Q: An arginine sits between two glycines in a loop of the bacterial iron donor protein CyaY. How does the starting antibody Fv meet it?

Target: MMDEARYNQLVAAVFKRMLAAADAIDPDVLEAESTGDMLTLTARSREKCIVNTQRAVKQIWVAGQGQGIHFGYDEATGTWLDDKGRGLELFRFVAEVVHHISDVDFVYPS

Starting Fv: VH: QVQLVQSGAEVKKPGASVKVSCKAFGYTFTGYYMHWVRQAPGQGLEWVGWIDPSSGKTNYAQKFQGRVTMTRDTSISTAYMELSRLRSDDTAVYYCARIQLLFGYEGIWGQGTMVTVSS VL: DIQMTQSPSSVSASVGDRVTIACRASESIDNYLNWYQQRPGKAPQLLIYAASNLQSGVPSRFSGSGSGTDFTLTINSLQPEDFATYYCQQLDEVPFTFGGGTKLEIK

Backbone model:
């Protein structure tokens, strides 16, 4: 299992990148709120995408549209993949949820 | 516009291998898993496995473990499935597919490749 | 592995009938279930994804319902082009297993 320091580093990079994408969007359209362990993206409709740490299992949990998906870090690809082999990637999935609830493109800075 | 185009029918003898190709058009090939599904004549659909084209990582149904190899060439947006030590009960149509799970993209199937294994 | 039990294995019906096809999972798959239609000699075509979402271009007479372990595909007013074989597939976890199929035949 990944050690805590590695996990903290990876999670910090995830939240930084998602917050940067959110900062490019009018907060009246999509509002971002963050703690050290949770990022909440709220659309005008009040629908939400929630990104939460799962430190005990070194995962990131994303909730949206009544579903929760657990993502684990795949060292071979350098990406966060769902834990059941569905082919869901964390950043793409969050962008798809945001588009669904807010009709805007959630674009990550390079 | 989104399309999967497979290689042509194959006739093989027992003990041989077959390699089926699947070329993707109209989408970012490395962004989605490619699934392989087969169907024996008059039978149902059977999941063979998937490949992640970005990493080459694979997952095979246990029945095929040790006999199937899935690969891809990202420069030509093409996935491959190779099945070795063929038996007559491997006679089937083999499909590649991008399978829609939730919202956000279109699921699409290739046209199928008939593989016939006979003495 | 998650087993998908599809029933009935075949059904005989007339144009205009309402037909219901069932799919049961051996453990909860939440709503990760697709329904496919397959006409003879053709690749399967997606009808419904995530248990209840109608794929673009699919007629509104098709509907899906259910979550957890029990799922239903309904055709409300059967048309001649609907005589085909129908499959469910779970997409909760690998291996992504299919039901055994339901052949819908003209009476």
């Amino acid at each position: 299992m990944m050690d805590e320091a590695r996990y903290n580093q990876l999670v910090a990079a995830v939240f930084k990148r998602m917050l940067a994408a959110a900062d490019a969007i009018d907060p009246d359209v999509l509002e971002a709120e963050s703690t050290g362990d949770m990022l909440t993206l709220t659309a005008r409709s009040r629908e939400k995408c929630i990104v939460n740490t799962q430190r005990a299992v070194k995962q990131i949990w994303v909730a949206g549209q009544g579903q929760g998906i657990h993502f684990g870090y795949d060292e071979a690809t350098g990406t966060w993949l769902d834990d059941k082999g569905r082919g869901l990637e964390l950043f793409r999935f969050v962008a798809e949820v945001v588009h669904h609830i807010s009709d805007v493109d959630f674009v990550y800075p390079s | 516009q989104v399309q999967l185009v497979q290689s042509g029918a194959e006739v093989k003898k027992p003990g041989a291998s077959v390699k089926v190709s699947c070329k993707a058009f109209g989408y970012t090939f490395t962004g989605y898993y490619m699934h392989w599904v087969r169907q024996a004549p008059g039978q149902g659909l059977e999941w063979v496995g998937w490949i992640d084209p970005s990493s080459g990582k694979t997952n095979y149904a246990q029945k095929f473990q040790g006999r199937v190899t899935m690969t891809r060439d990202t420069s030509i947006s093409t996935a491959y499935m190779e099945l070795s030590r063929l038996r007559s009960d491997d006679t089937a149509v083999y499909y590649c597919a991008r399978i829609q799970l939730l919202f956000g993209y279109e699921g699409i199937w290739g046209q199928g490749t008939m593989v016939t294994v006979s003495s | 592995d998650i087993q998908m039990t599809q029933s009935p294995s075949s059904v005989s019906a007339s144009v205009g009938d309402r037909v219901t096809i069932a799919c049961r999972a051996s453990e909860s798959i939440d709503n990760y279930l697709n329904w496919y239609q397959q006409r003879p000699g053709k690749a399967p075509q997606l009808l419904i994804y995530a248990a209840s979402n109608l794929q673009s271009g699919v007629p509104s007479r098709f509907s899906g319902s259910g979550s957890g372990t029990d799922f239903t595909l309904t055709i409300n007013s059967l048309q001649p082009e609907d005589f085909a074989t129908y499959y469910c597939q779970q997409l909760d976890e690998v291996p992504f297993t299919f039901g055994g199929g339901t052949k819908l035949e003209i009476k």

A: That is Arg86, and both the heavy chain (HC) and the light chain (LC) reach it. HC Tyr33, HC Leu101, LC Tyr32 and LC Phe96 surround it, and LC Asp92 forms a salt bridge with it. All structures and binding outcomes here are computed predictions, not measurements. Numbering runs sequentially along each chain, and residues without a chain label belong to the target.

Q: HC Ser55, in CDR-H2, rests against Thr77. What does HC S55N do?

A: It comes out behind the starting design in the prediction. Asparagine still touches Thr77, so the contacts don't explain the loss.

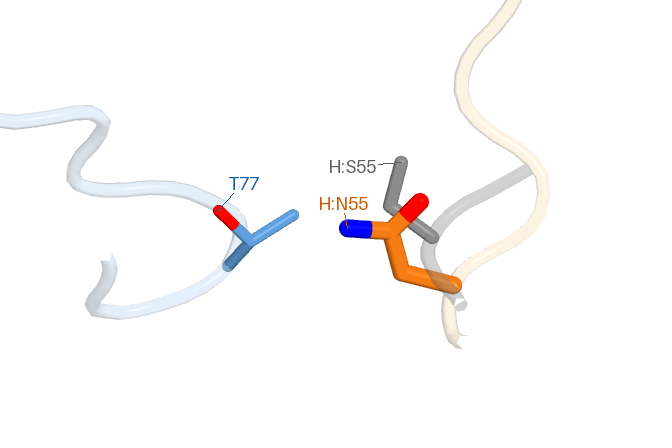
HC S55N beside Thr77, with the old side chain gray, the new one orange and the target blue. These views use one predicted model apiece and draw its polar contacts as dashes; the text follows the consensus of the predictions, so the two can differ.

Q: HC Leu101, in CDR-H3, lies against Arg86 and Leu88. How does HC L101I fare?

A: This variant comes out ahead and becomes the baseline. Isoleucine keeps only the Arg86 contact. Elsewhere, HC Tyr32 meets Arg92, and LC Val94 loses a backbone hydrogen bond with Lys84. Branching nearer the backbone may seat the CDR a little differently.

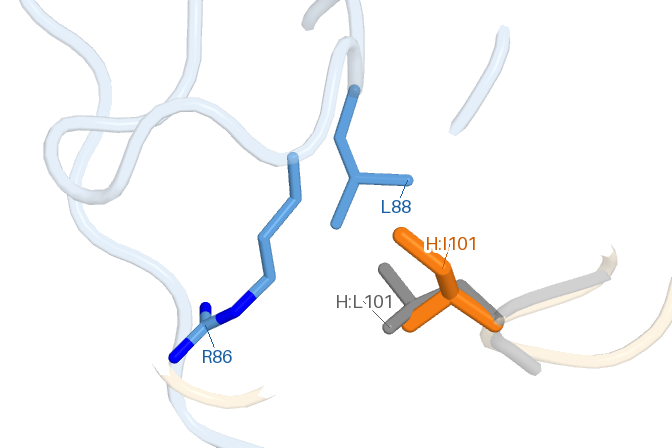
HC L101I with Arg86 and Leu88.

Q: What about LC E93D, where the CDR-L3 glutamate leans on Lys84?

A: The prediction puts it about level, so glutamate stays. Aspartate keeps the contact and adds a salt bridge to Lys84, while LC Val94 leaves Gly85. The gain and loss may cancel.

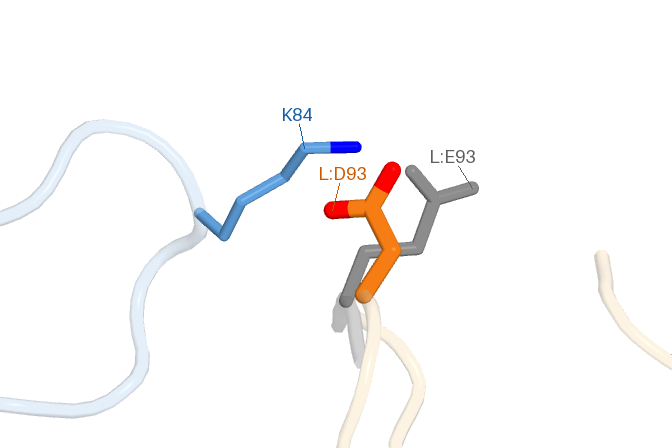
LC E93D next to Lys84.

Q: HC Tyr32, in CDR-H1, now touches Arg92. What happens with HC Y32D?

A: It falls behind the baseline. Aspartate forms a salt bridge with Arg92, and CDR-H3 gains contacts with Arg92 and Phe93, though LC Phe96 loses Gly85. The charge pair may not repay the cost of removing the ring and stripping water from a carboxylate.

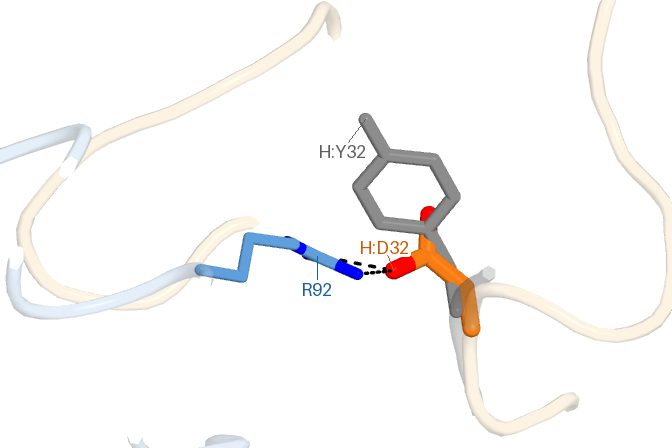
HC Y32D with Arg92.

Q: In this baseline, HC Ser55 only grazes Thr77. And HC S55D?

A: That comes out far behind. Aspartate also just grazes Thr77, and HC Tyr32 loses its contact with Arg92. Since asparagine also trails, side chains of this shape may fit poorly, and a negative charge near Asp74 could add to the cost.

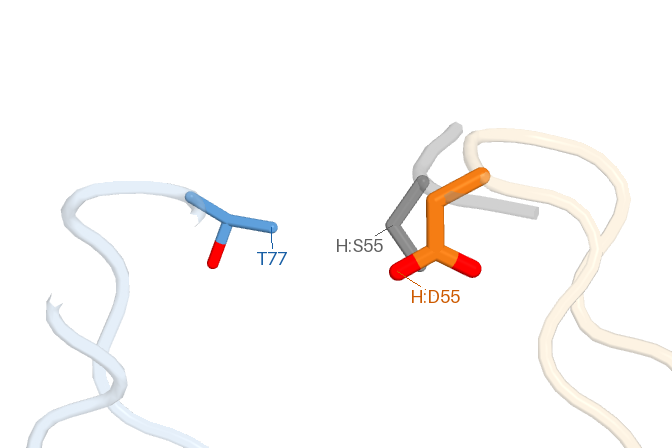
HC S55D beside Thr77.

Q: LC Tyr32, in CDR-L1, hydrogen-bonds to Gln67 and lies against Arg86. What comes of LC Y32L?

A: The two designs are about even in the prediction, and tyrosine is retained. Leucine only brushes Gln67 and Arg86, which suggests that neither the ring nor its hydrogen bond is essential.

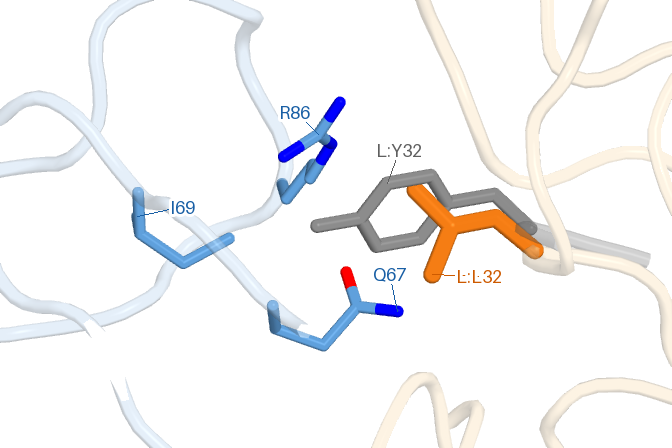
LC Y32L with Gln67, Ile69 and Arg86.

Q: HC Gly104, in CDR-H3, scarcely reaches Glu96. How does HC G104S compare?

A: It finishes about level and is not carried forward. Serine finds no lasting contact with the target. HC Lys57 gains a salt bridge to Asp74, LC Val94 regains its backbone bond to Lys84, and HC Phe103 trades Val97 for Phe93, all without a clear net benefit.

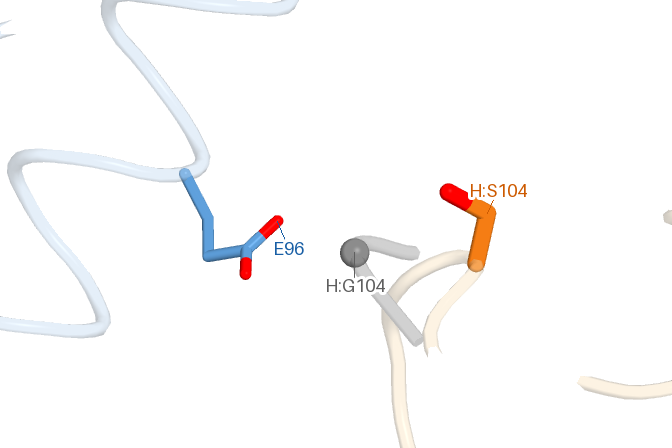
HC G104S near Glu96.

Q: HC Tyr33, in CDR-H1, sits against Arg86 and Gly87. What does HC Y33F give?

A: It comes out far ahead in the prediction and is the new baseline. Without the hydroxyl, the ring contacts Gly87 and Glu89. Arg92 gains a salt bridge from HC Asp52 and a hydrogen bond to the HC Thr30 backbone, and HC Trp50 reaches Gly87. In exchange, HC Tyr32 leaves Arg92, LC Phe96 leaves Gly85, and LC Leu91 loses its backbone bond to Arg86. Removing the hydroxyl probably lets the heavy chain settle where it can hold Arg92 through polar contacts.

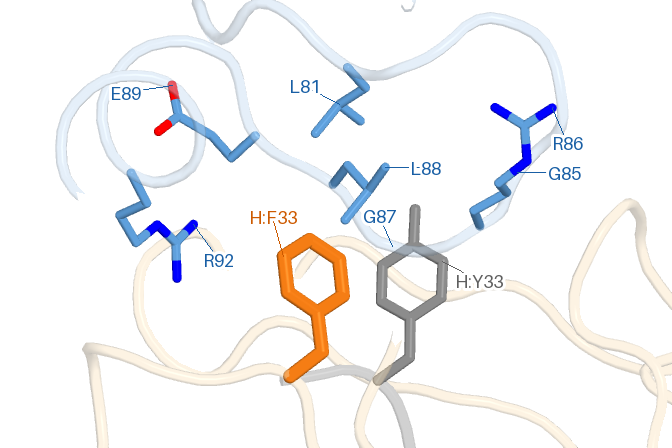
HC Y33F with Leu81, the stretch from Gly85 to Glu89, and Arg92.

Q: LC Phe96, in CDR-L3, touches Arg86. What about LC F96Y?

A: The variant lands behind. Tyrosine keeps that contact and hydrogen-bonds to the Arg86 backbone, and HC Trp50 also reaches Arg86. The contacts alone don't account for the result, but extra bulk or a buried polar group may be costly here.

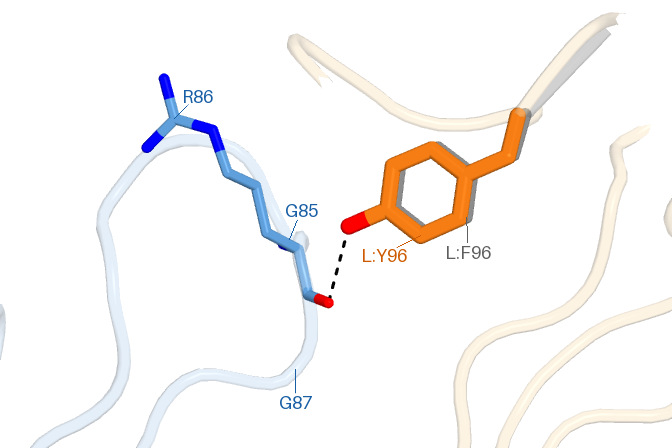
LC F96Y with Gly85, Arg86 and Gly87.

Q: HC Phe103, in CDR-H3, nestles among Gln65 and the helix residues Phe93, Glu96, Val97 and His100. Where does HC F103P end up?

A: Far behind the baseline. Proline keeps only Gln65, and HC Thr30 and HC Asp52 both release Arg92. New contacts along the target loop don't compensate. The ring probably anchors CDR-H3 on the helix, whereas proline lacks its reach and may distort the backbone.

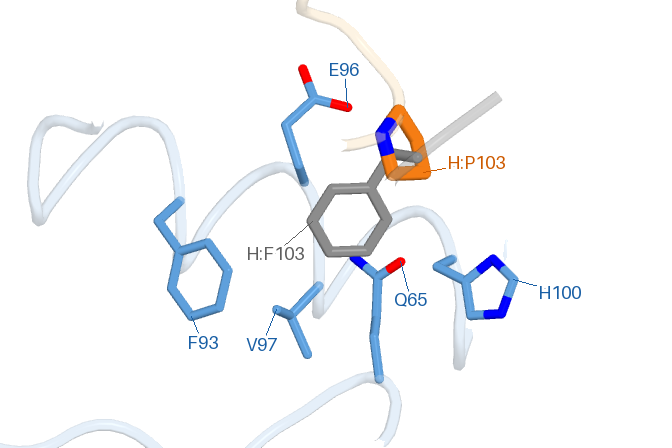
HC F103P with Gln65, Phe93, Glu96, Val97 and His100.

Q: HC Trp50, in CDR-H2, covers Gly85 and Gly87 and hydrogen-bonds to the Gly85 backbone. What follows from HC W50L?

A: The prediction places it far behind. Leucine hardly reaches Gly85, and the polar bonds to Arg92 disappear, despite some new contacts from other aromatic residues. Glycines leave the target backbone exposed, which likely suits a flat indole with a hydrogen bond donor.

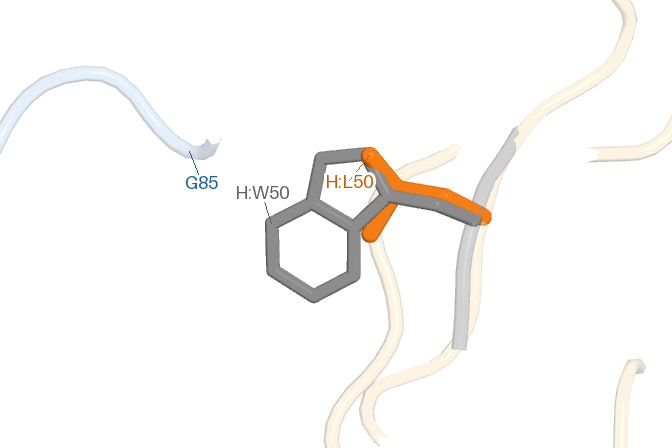
HC W50L near Gly85, with the old binder laid onto the new pose.

Q: HC Asp52, also in CDR-H2, has the salt bridge to Arg92. How does HC D52Q do?

A: It comes out behind. Glutamine hydrogen-bonds to Thr79 instead. Arg92 regains HC Tyr32 but loses HC Thr30, and the salt bridge from LC Asp92 to Lys84 also goes. A negative charge at this position seems to help hold Arg92 in place.

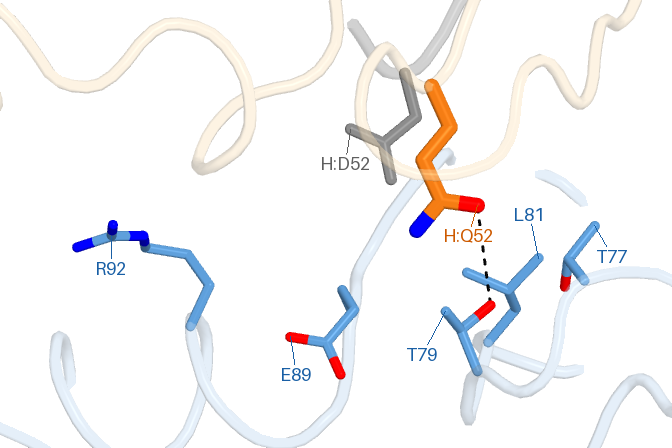
HC D52Q with Thr77, Thr79, Leu81, Glu89 and Arg92.

Q: LC Tyr32 currently contacts Gln67 and Arg86, with a hydrogen bond to the former. What does LC Y32W change?

A: In predicted standing, very little, so the baseline holds. Tryptophan spreads across Gln67, Ile69, Arg86 and Leu88 but lacks the hydrogen bond. With leucine also level, this position appears to tolerate quite different amounts of contact.

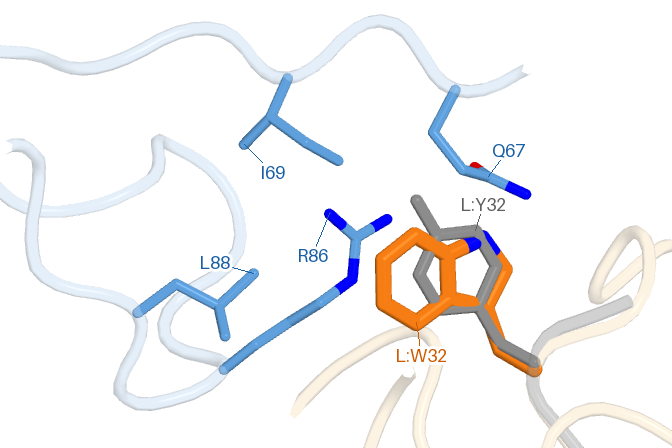
LC Y32W with Gln67, Ile69, Arg86 and Leu88.

Q: LC Phe96 still rests on Arg86. What is the result of LC F96L?

A: It moves ahead, and the mutation joins the baseline. Leucine itself only skims Arg86, but HC Phe33 gains Leu88, HC Trp50 gains Arg86 and LC Tyr32 gains Ile69. A smaller residue may let its neighbours close in, which would also fit the setback with the larger tyrosine.

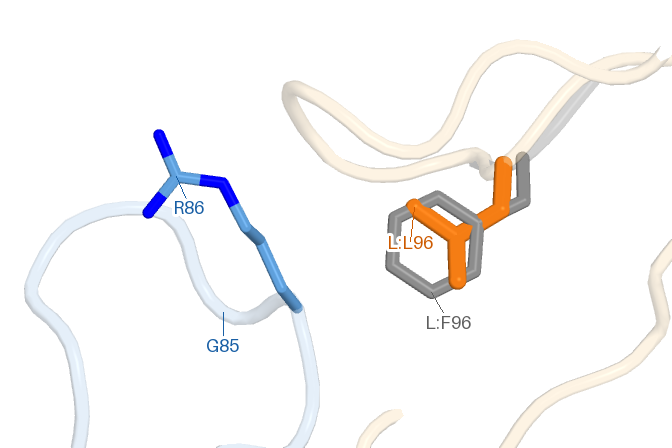
LC F96L with Gly85 and Arg86.

Q: HC Ser55 is in contact with Thr77 in this baseline. How about HC S55T?

A: It comes out about even, and serine remains. Threonine keeps Thr77, while LC Tyr32 loses Arg86 and LC Val94 loses Gly85. Small hydroxyl side chains seem to suit this spot better than asparagine or aspartate.

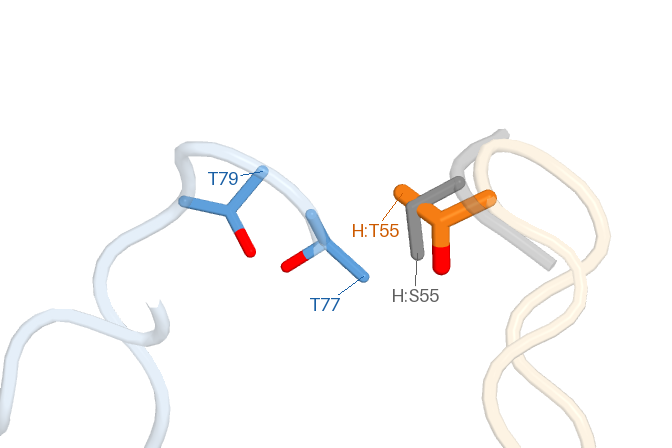
HC S55T with Thr77 and Thr79.

Q: HC Trp50 now spans Gly85, Arg86 and Gly87, still bonded to the Gly85 backbone. What does HC W50Q do?

A: It drops far behind in the prediction. Glutamine preserves the hydrogen bond but loses the broad contact. HC Phe33 shifts from Leu88 and Glu89 to Arg86, and HC Thr30 lets go of Arg92. Taken with the leucine variant, this suggests that neither a donor nor a smaller hydrophobic group can replace the ring.

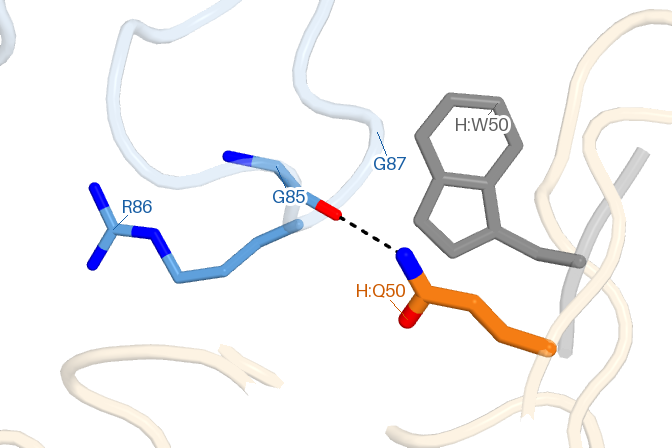
HC W50Q with Gly85, Arg86 and Gly87.

Q: Which design is best overall?

A: The one carrying HC Y33F + HC L101I + LC F96L. It comes out far ahead of the start, and its interface is modelled with confidence.

Final Fv: VH: QVQLVQSGAEVKKPGASVKVSCKAFGYTFTGYFMHWVRQAPGQGLEWVGWIDPSSGKTNYAQKFQGRVTMTRDTSISTAYMELSRLRSDDTAVYYCARIQILFGYEGIWGQGTMVTVSS VL: DIQMTQSPSSVSASVGDRVTIACRASESIDNYLNWYQQRPGKAPQLLIYAASNLQSGVPSRFSGSGSGTDFTLTINSLQPEDFATYYCQQLDEVPLTFGGGTKLEIK

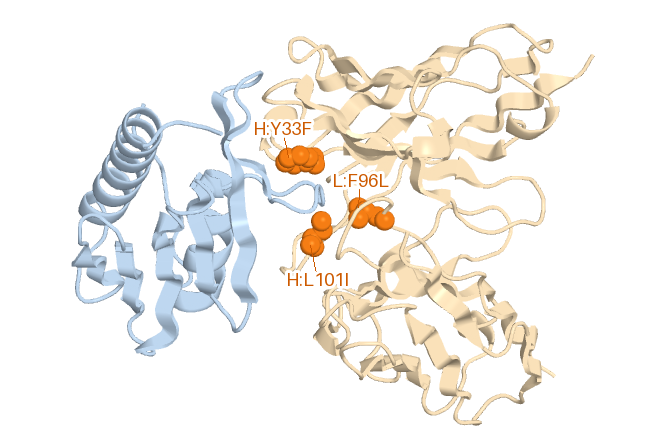
The final complex, with the target pale blue, the binder pale orange and the side chains changed by HC Y33F + HC L101I + LC F96L as orange spheres.

Q: What does this target want from a binder?

A: The predictions favor heavy-chain aromatic rings on both the Arg86 loop and the nearby helix. That means tryptophan at HC 50 over the glycines, phenylalanine rather than tyrosine at HC 33 along Gly87 to Glu89, and phenylalanine at HC 103 against the helix. They also favor aspartate at HC 52 to pair with Arg92. LC Asp92 pairs with Lys84 and Arg86, although no variant tests it.

Around this core, the predicted preferences are isoleucine at HC 101, leucine over an aromatic ring at LC 96, and serine or threonine at HC 55. LC 32, LC 93 and HC 104 tolerate the mutations tried.

The predictions argue against removing the rings at HC 50 or HC 103, putting glutamine at HC 52, asparagine at HC 55, or aspartate at HC 32 or HC 55. An added salt bridge or hydrogen bond is not enough by itself to move a design ahead. The predicted gains come from modest changes in hydrophobic shape that appear to help neighbouring residues fit.